The target is a stress responsive A/B barrel domain protein from an unclassified Synechococcus, possibly a single domain of it: MMTSPKIVHIGLWKVKKEVSSKALSDVDKQVKALKNKIPGIELAHAGPLETFNLPKEIVDAFSILPDVTLLARGYNHALFIIFEDKNYRILYDTSKAHLDLSPAMMPLIEGGMKGVLTVDFCLPRI

The starting design is a minibinder of 77 residues: NQFDGFTLEEAQARLAEVQREIARKAVANRAVSMANGDNDPDLDAEEDRLVAELVSLMDDDRQLEEHIVELEAAEAN

Modelled complex:
């Protein structure tokens, strides 16, 4: 019986508006590659937030914002990593492959660390 | 499970020891990683060794935690 929950790690970035999709794609590939470089990563992905507009009829009927990204408070890019457990989440913090990500991504971020939000939460095993 | 013969007290003591070793080696691994800005092959190899040791300890941690849950369940009956 598994006793420790998985850890979900989410990062949100305020990427500068002038950053090219190529530069973002290169960073996203580096995040995806972490699964092959650091043990205990079940999934690693990064990408732009979805920016579709809701139809006016739905906006009016539900009294909601017309652009779902207005709720994102200026964040426009997300990182999502699932770790096998807390120990592997800690290993990630110690790993060179993770530490190398910071100099690759921070130049793309508006406001430096003020443009980064990170959270972790437990995903219970079923 | 390599710990099936351990009593609850033995498993708990071993788990505490394993967790201390994980913490000590995690600190060492981060130091190696932070020192390796120039991709030094010797530091790459050191990280590989520390990671392998950490993974082995983390497997022991998991097995001990599972065994402790089983022993606690048996005592509840």
């Amino acid at each position: 019986m598994m006793t420790s929950p998985k850890i979900v790690h989410i990062g949100l970035w305020k990427v500068k508006k002038e950053v090219s999709s190529k530069a973002l794609s290169d960073v996203d590939k580096q995040v995806k590659a972490l699964k092959n470089k650091i043990p205990g990563i079940e999934l690693a992905h990064a990408g732009p937030l979805e920016t579709f507009n809701l139809p006016k009829e739905i906006v009016d009927a539900f009294s909601i914002l017309p652009d779902v990204t207005l709720l994102a408070r200026g964040y426009n890019h997300a990182l999502f990593i699932i770790f096998e457990d807390k120990n592997y989440r800690i290993l990630y913090d110690t790993s060179k492959a993770h530490l190398d990500l910071s100099p690759a991504m921070m130049p793309l971020i508006e406001g430096g660390m003020k443009g980064v939000l990170t959270v972790d939460f437990c995903l219970p095993r079923i | 499970n390599q710990f099936d013969g351990f009593t609850l007290e033995e498993a708990q003591a071993r788990l505490a020891e394993v967790q201390r070793e994980i913490a000590r080696k995690a600190v060492a691994n981060r130091a190696v990683s932070m020192a390796n800005g120039d991709n030094d092959p010797d530091l790459d190899a050191e990280e590989d060794r520390l990671v392998a040791e950490l993974v082995s300890l983390m497997d022991d941690d998991r097995q001990l935690e599972e065994h402790i849950v089983e022993l606690e369940a048996a005592e509840a009956n």

The site centres on a largely helical stretch of the target from N87 to D100, together with P39 and the N-terminus. The binder's first helix and the loop after it meet target T94 and K96, while its second helix runs from K96 past P39, N87 and Y88 to the target's N-terminus. All structures and outcomes are computed rather than measured, so a variant's rank expresses only its predicted binding.

The first step, S33→G in the binder's first helix, ranks far lower than the starting design. Serine hydrogen bonds to the backbone of target T94 and K96 and rests against K96, whereas glycine only grazes K96 and L99. A new bond from binder N29 to the T94 backbone apparently does not make up the loss.

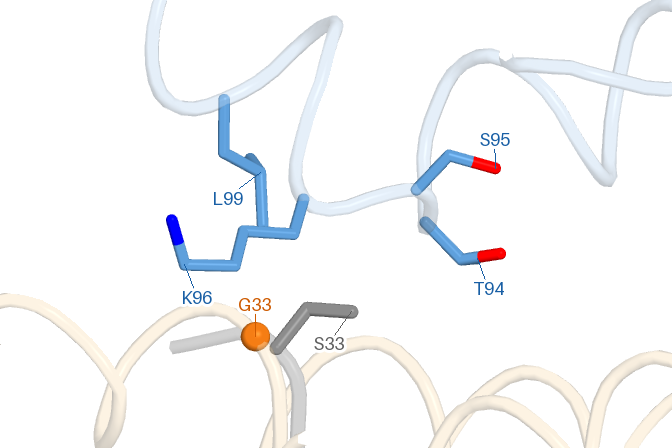
Binder S33→G beside target T94, S95, K96 and L99, with the old side chain in gray, the new in orange and target residues in blue. Throughout, dashed lines are the polar contacts of just the one model drawn; the description keeps to bonds found in a majority of the models.

Pairing S33→G with M58→F, in the second helix, ranks higher than the start, and both mutations enter the running best. Phenylalanine keeps methionine's contacts with target N87 and Y88 and extends to L91. Binder M34 and V51 gain packing on target L99 and L91 respectively, while binder R30 loses its bond to the target D93 backbone. Since S33→G alone is harmful, the gain points to the aromatic ring, which probably covers this partly hydrophobic patch more fully.

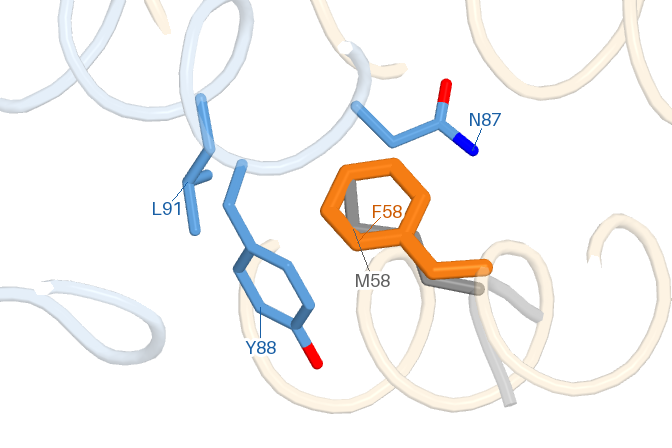
Binder M58→F with target N87, Y88 and L91.

V51→I, in the second helix, ranks about level with the running best and is not kept. Both side chains lie against target P39 and L91, so the extra carbon seems to fit without adding anything useful.

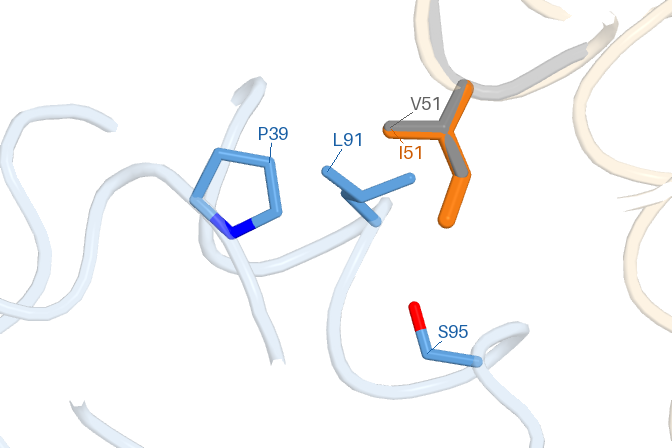
Binder V51→I among target P39, L91 and S95.

Together, R30→T in the first helix and E65→Q in the second rank lower. Threonine still contacts target T94, but binder M34 comes away from target L99. Glutamine gives up glutamate's hydrogen bond to target S4 and its salt bridge with target K86. This step alone cannot assign the loss to either mutation.

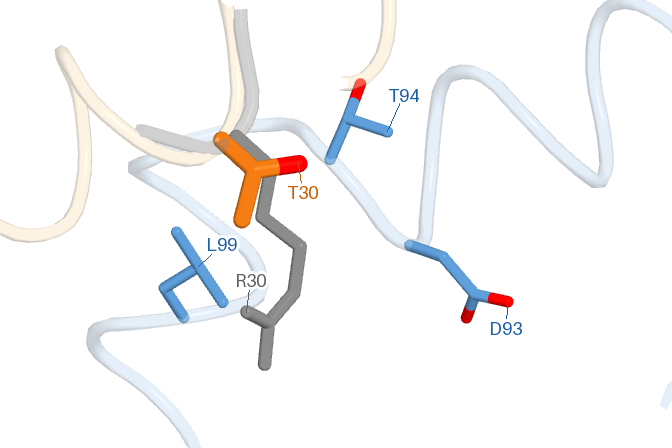
Binder R30→T with target D93, T94 and L99.

With E47→W, in the second helix, the design ranks far lower. The glutamate's hydrogen bond to the target K96 backbone gives way to tryptophan packing on S95, and binder V55 loses contact with target P39. New hydrogen bonds elsewhere do not compensate, suggesting that a bulky ring is a poor substitute for a well-placed acceptor.

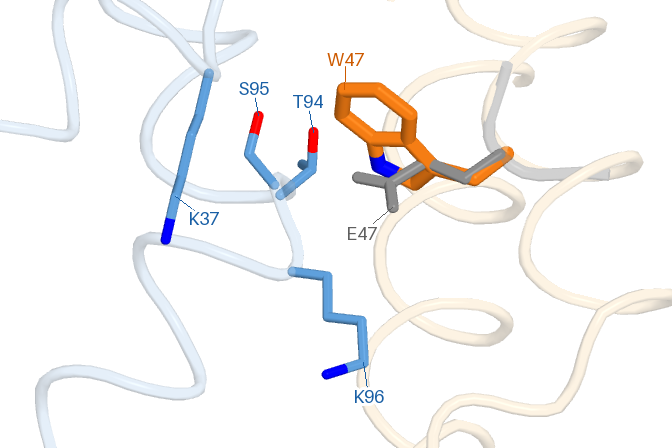
Binder E47→W near target K37, T94, S95 and K96.

The next step combines N39→Q in the loop with F58→W and ranks far lower. In the running best, N39 hydrogen bonds to target K96 and F58 covers target N87, Y88 and L91. The variant cannot be placed reliably on the target, so its contacts offer no explanation, and either enlarged side chain could be responsible.

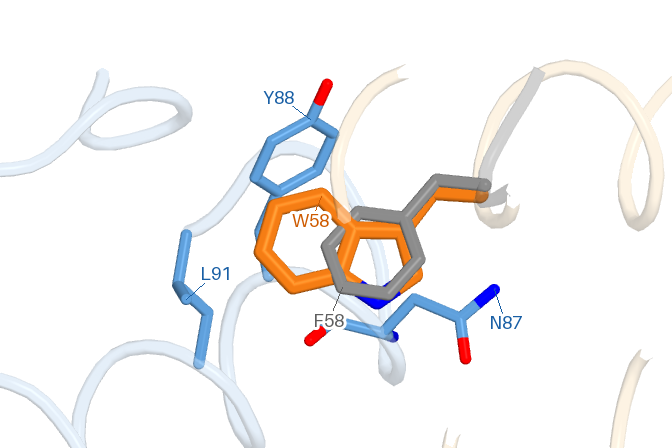
Binder F58→W, with the variant laid onto the earlier design's pose, beside target N87, Y88 and L91.

E47→R ranks far lower than the running best. Arginine finds no lasting partner, and the bond to the target K96 backbone disappears, along with binder N39's bond to K96 and binder V51's packing on target L91. A positive charge near the lysine may contribute, but the loss shared with tryptophan is the backbone hydrogen bond.

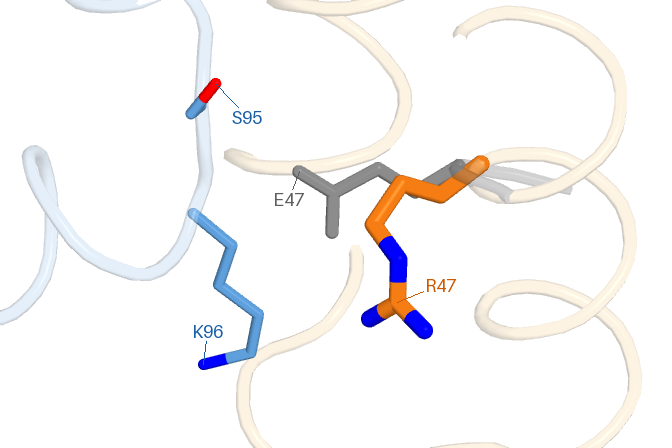
Binder E47→R with target S95 and K96.

In the first helix, I22→P ranks far lower. Isoleucine only brushes target N87, and proline makes no stable contact. Binder N29 also trades its existing hydrogen bond with target T94 for one to that residue's backbone. Proline lacks the amide hydrogen that a helix relies on, so local distortion is plausible, though losing isoleucine may matter in itself.

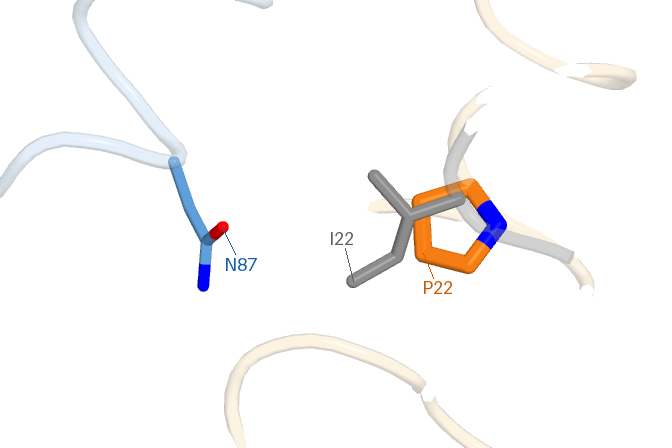
Binder I22→P next to target N87.

The mutation G33→V ranks far lower. Valine packs against target T94, but binder M34 loses target L99, and binder N36 and E47 lose their packing and hydrogen bond, respectively, with target K96. The branched side chain probably acts as a wedge where the helix needs to approach closely.

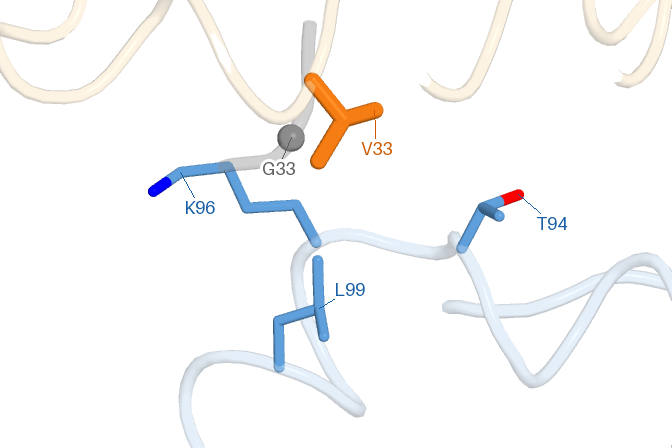
Binder G33→V with target T94, K96 and L99.

I22→E places the design far lower. Glutamate skims target N87 just as isoleucine does, so the contacts do not explain the drop. Taken with the proline result, it suggests that a hydrophobic residue here supports the binder's own structure.

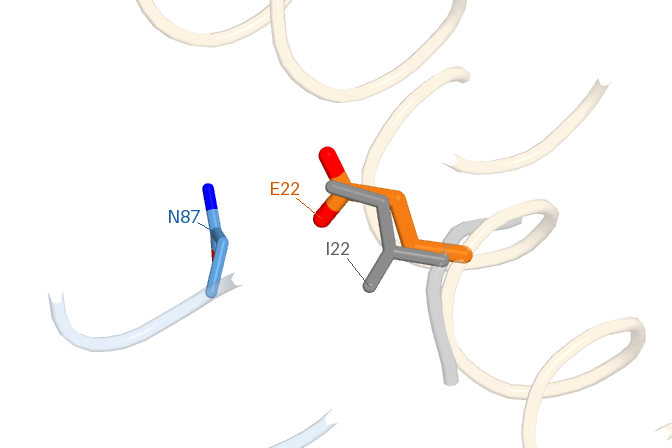
Binder I22→E next to target N87.

Near the end of the second helix, E70→R leaves the rank essentially unchanged and is not carried forward. Neither residue holds a contact with the target, which is consistent with the position tolerating a reversal of charge.

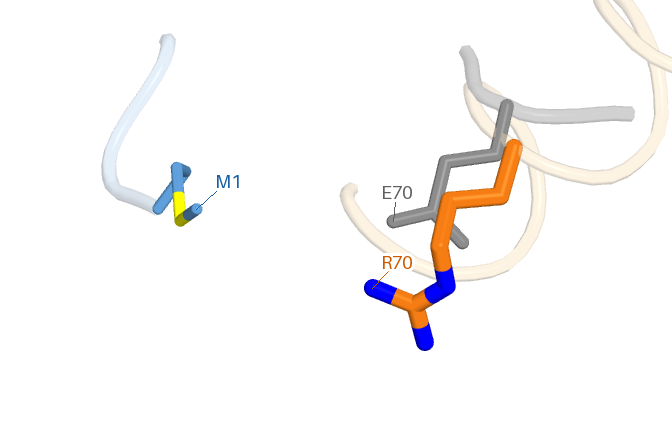
Binder E70→R with target M1.

R30→G ranks lower. Arginine's packing against target T94 dwindles to glancing contacts with T94 and L99, and binder M34 again loses L99, as it does in the threonine variant. Glycine and threonine both favor helices less than arginine does, which may unsettle this part of the binder.

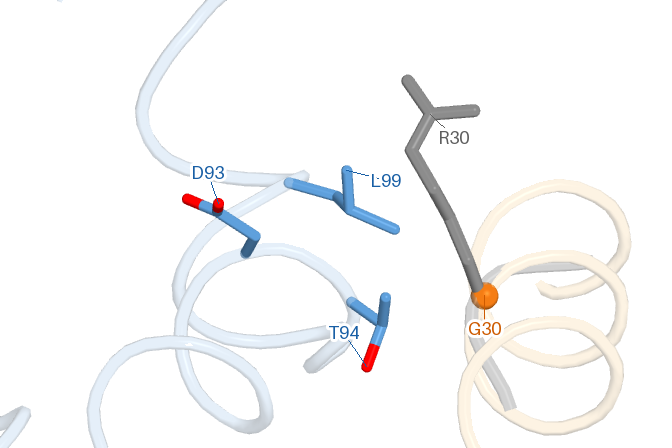
Binder R30→G with target D93, T94 and L99.

A26→L, in the first helix, ranks higher and joins the running best. Alanine hardly reaches target I90 and T94, while leucine packs against both and against L91. Binder V51 loses its own contact with L91, but the longer aliphatic side chain appears to repay that by filling space over a largely nonpolar face of the target helix.

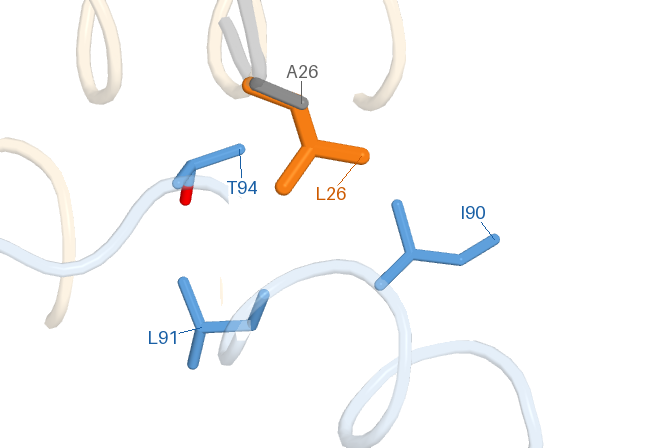
Binder A26→L among target I90, L91 and T94.

Against this new running best, E65→T ranks about the same and is set aside. Glutamate here hydrogen bonds to target T3 and S4, and the shorter threonine keeps neither bond. These polar contacts seem to be worth little, perhaps because water readily replaces them near the end of the target chain.

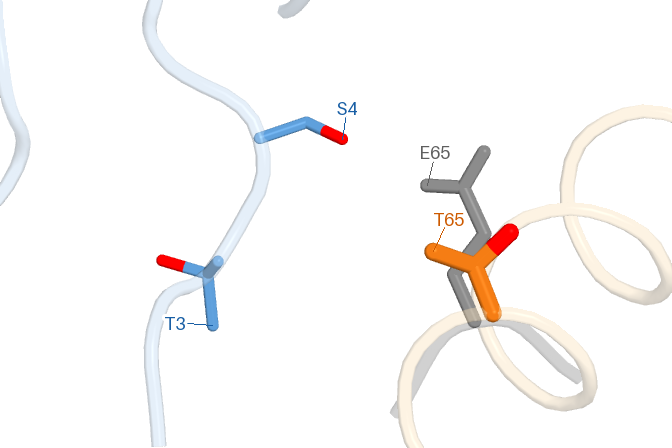
Binder E65→T with target T3 and S4.

The loop mutation G37→P makes no appreciable difference to the rank and is not retained. Neither residue engages the target steadily. The loop seems to accommodate the more rigid proline, and a new hydrogen bond from the binder N36 backbone to target K96 brings no evident advantage.

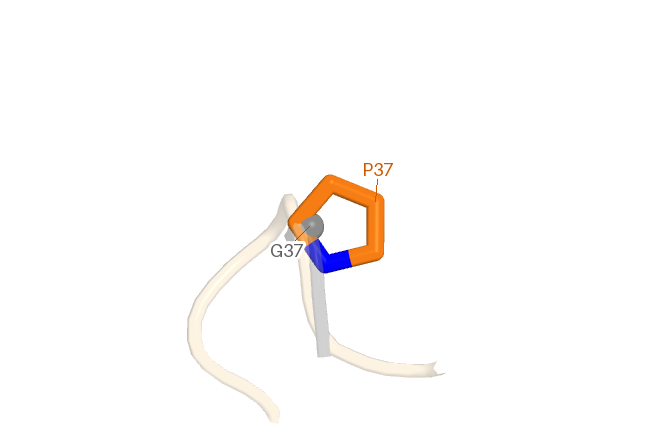
Binder G37→P, with no target residue close enough to be drawn.

With F58→G, the design ranks far lower. The ring's packing on target N87, Y88 and L91 is replaced by a backbone hydrogen bond to N87. Binder V51 and L54 take up contact with L91 while L26 loses it, and this rearrangement apparently cannot replace the surface that phenylalanine buries.

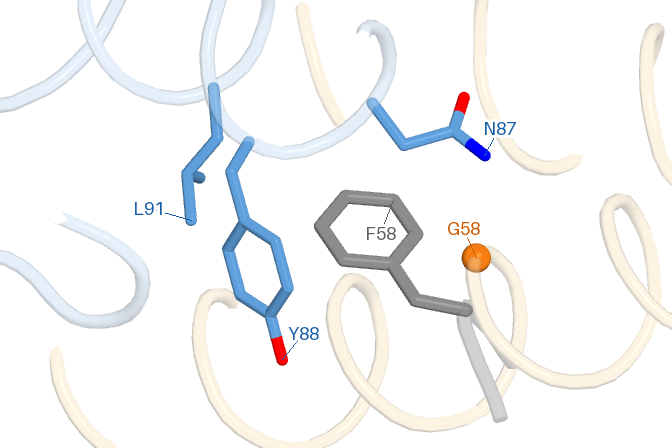
Binder F58→G with target N87, Y88 and L91.

E65→Q on its own ranks level with the running best, which stays as it is. Like threonine, glutamine loses the bonds to target T3 and S4 at no clear cost. This hints that R30→T drives the earlier paired loss, although E65 in that background also has a salt bridge with target K86.

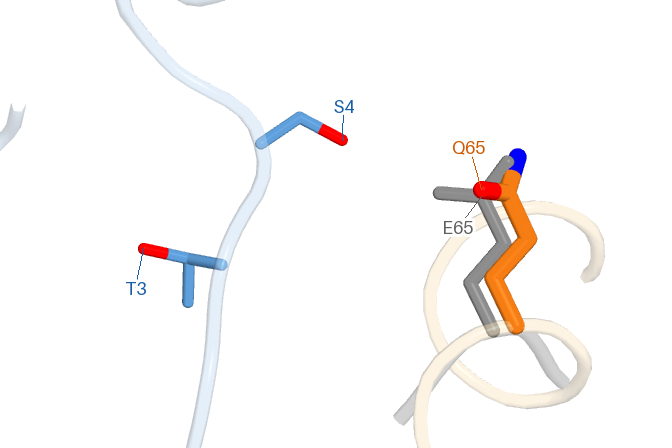
Binder E65→Q with target T3 and S4.

R30→E holds about the same rank and is not adopted. Glutamate lies against target T94 as arginine does, binder M34 stays on target L99, and binder R62 gains contact with target M2. Across the variants at position 30, a long, helix-friendly side chain appears to matter more than charge.

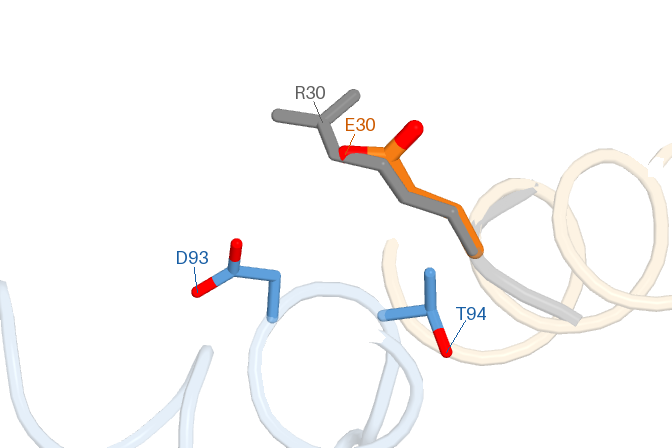
Binder R30→E with target D93 and T94.

The best design overall carries A26→L, S33→G and M58→F, ranks higher than the start and has a confidently predicted interface: NQFDGFTLEEAQARLAEVQREIARKLVANRAVGMANGDNDPDLDAEEDRLVAELVSLFDDDRQLEEHIVELEAAEAN

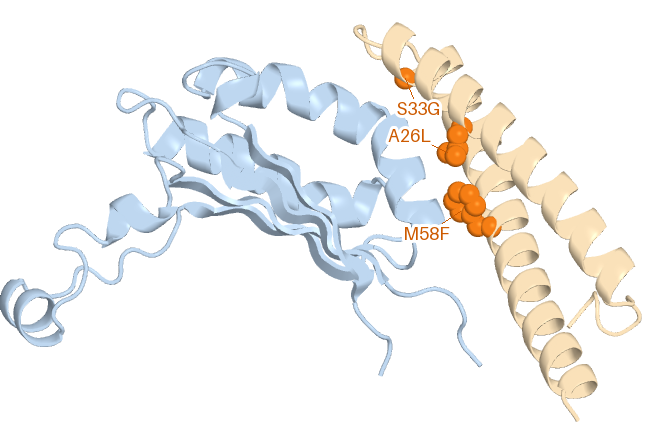
The final complex, with the target in pale blue, the binder in pale orange and side chains that differ from the start as orange spheres.

The predictions favor a binder that covers the target's N87 to T94 surface with well-fitted hydrophobic side chains: leucine at binder position 26 against I90, L91 and T94, and phenylalanine at 58 against N87, Y88 and L91. Beside this patch they favor glutamate at 47, accepting a hydrogen bond from the target K96 backbone. Position 33 appears to need a small residue, although glycine is supported only alongside F58, and serine is untested in that setting. Position 30 accepts arginine or glutamate, and isoleucine is preferred at 22 despite its slight contact. Binder N29, M34, N36, N39, V51 and V55 line the rest of the modelled site around target T94, K96, L99 and P39, but their individual contributions are not established.

The predictions disfavor stripping the side chain from binder position 58 or 30, placing tryptophan or arginine at 47, crowding 33 with valine, and putting proline or glutamate at 22. Tryptophan at 58 is disfavored in combination with N39→Q, the only setting in which it appears. The substitutions tried singly at 37, 51, 65 and 70 leave predicted binding about the same, making these the positions with the most apparent freedom.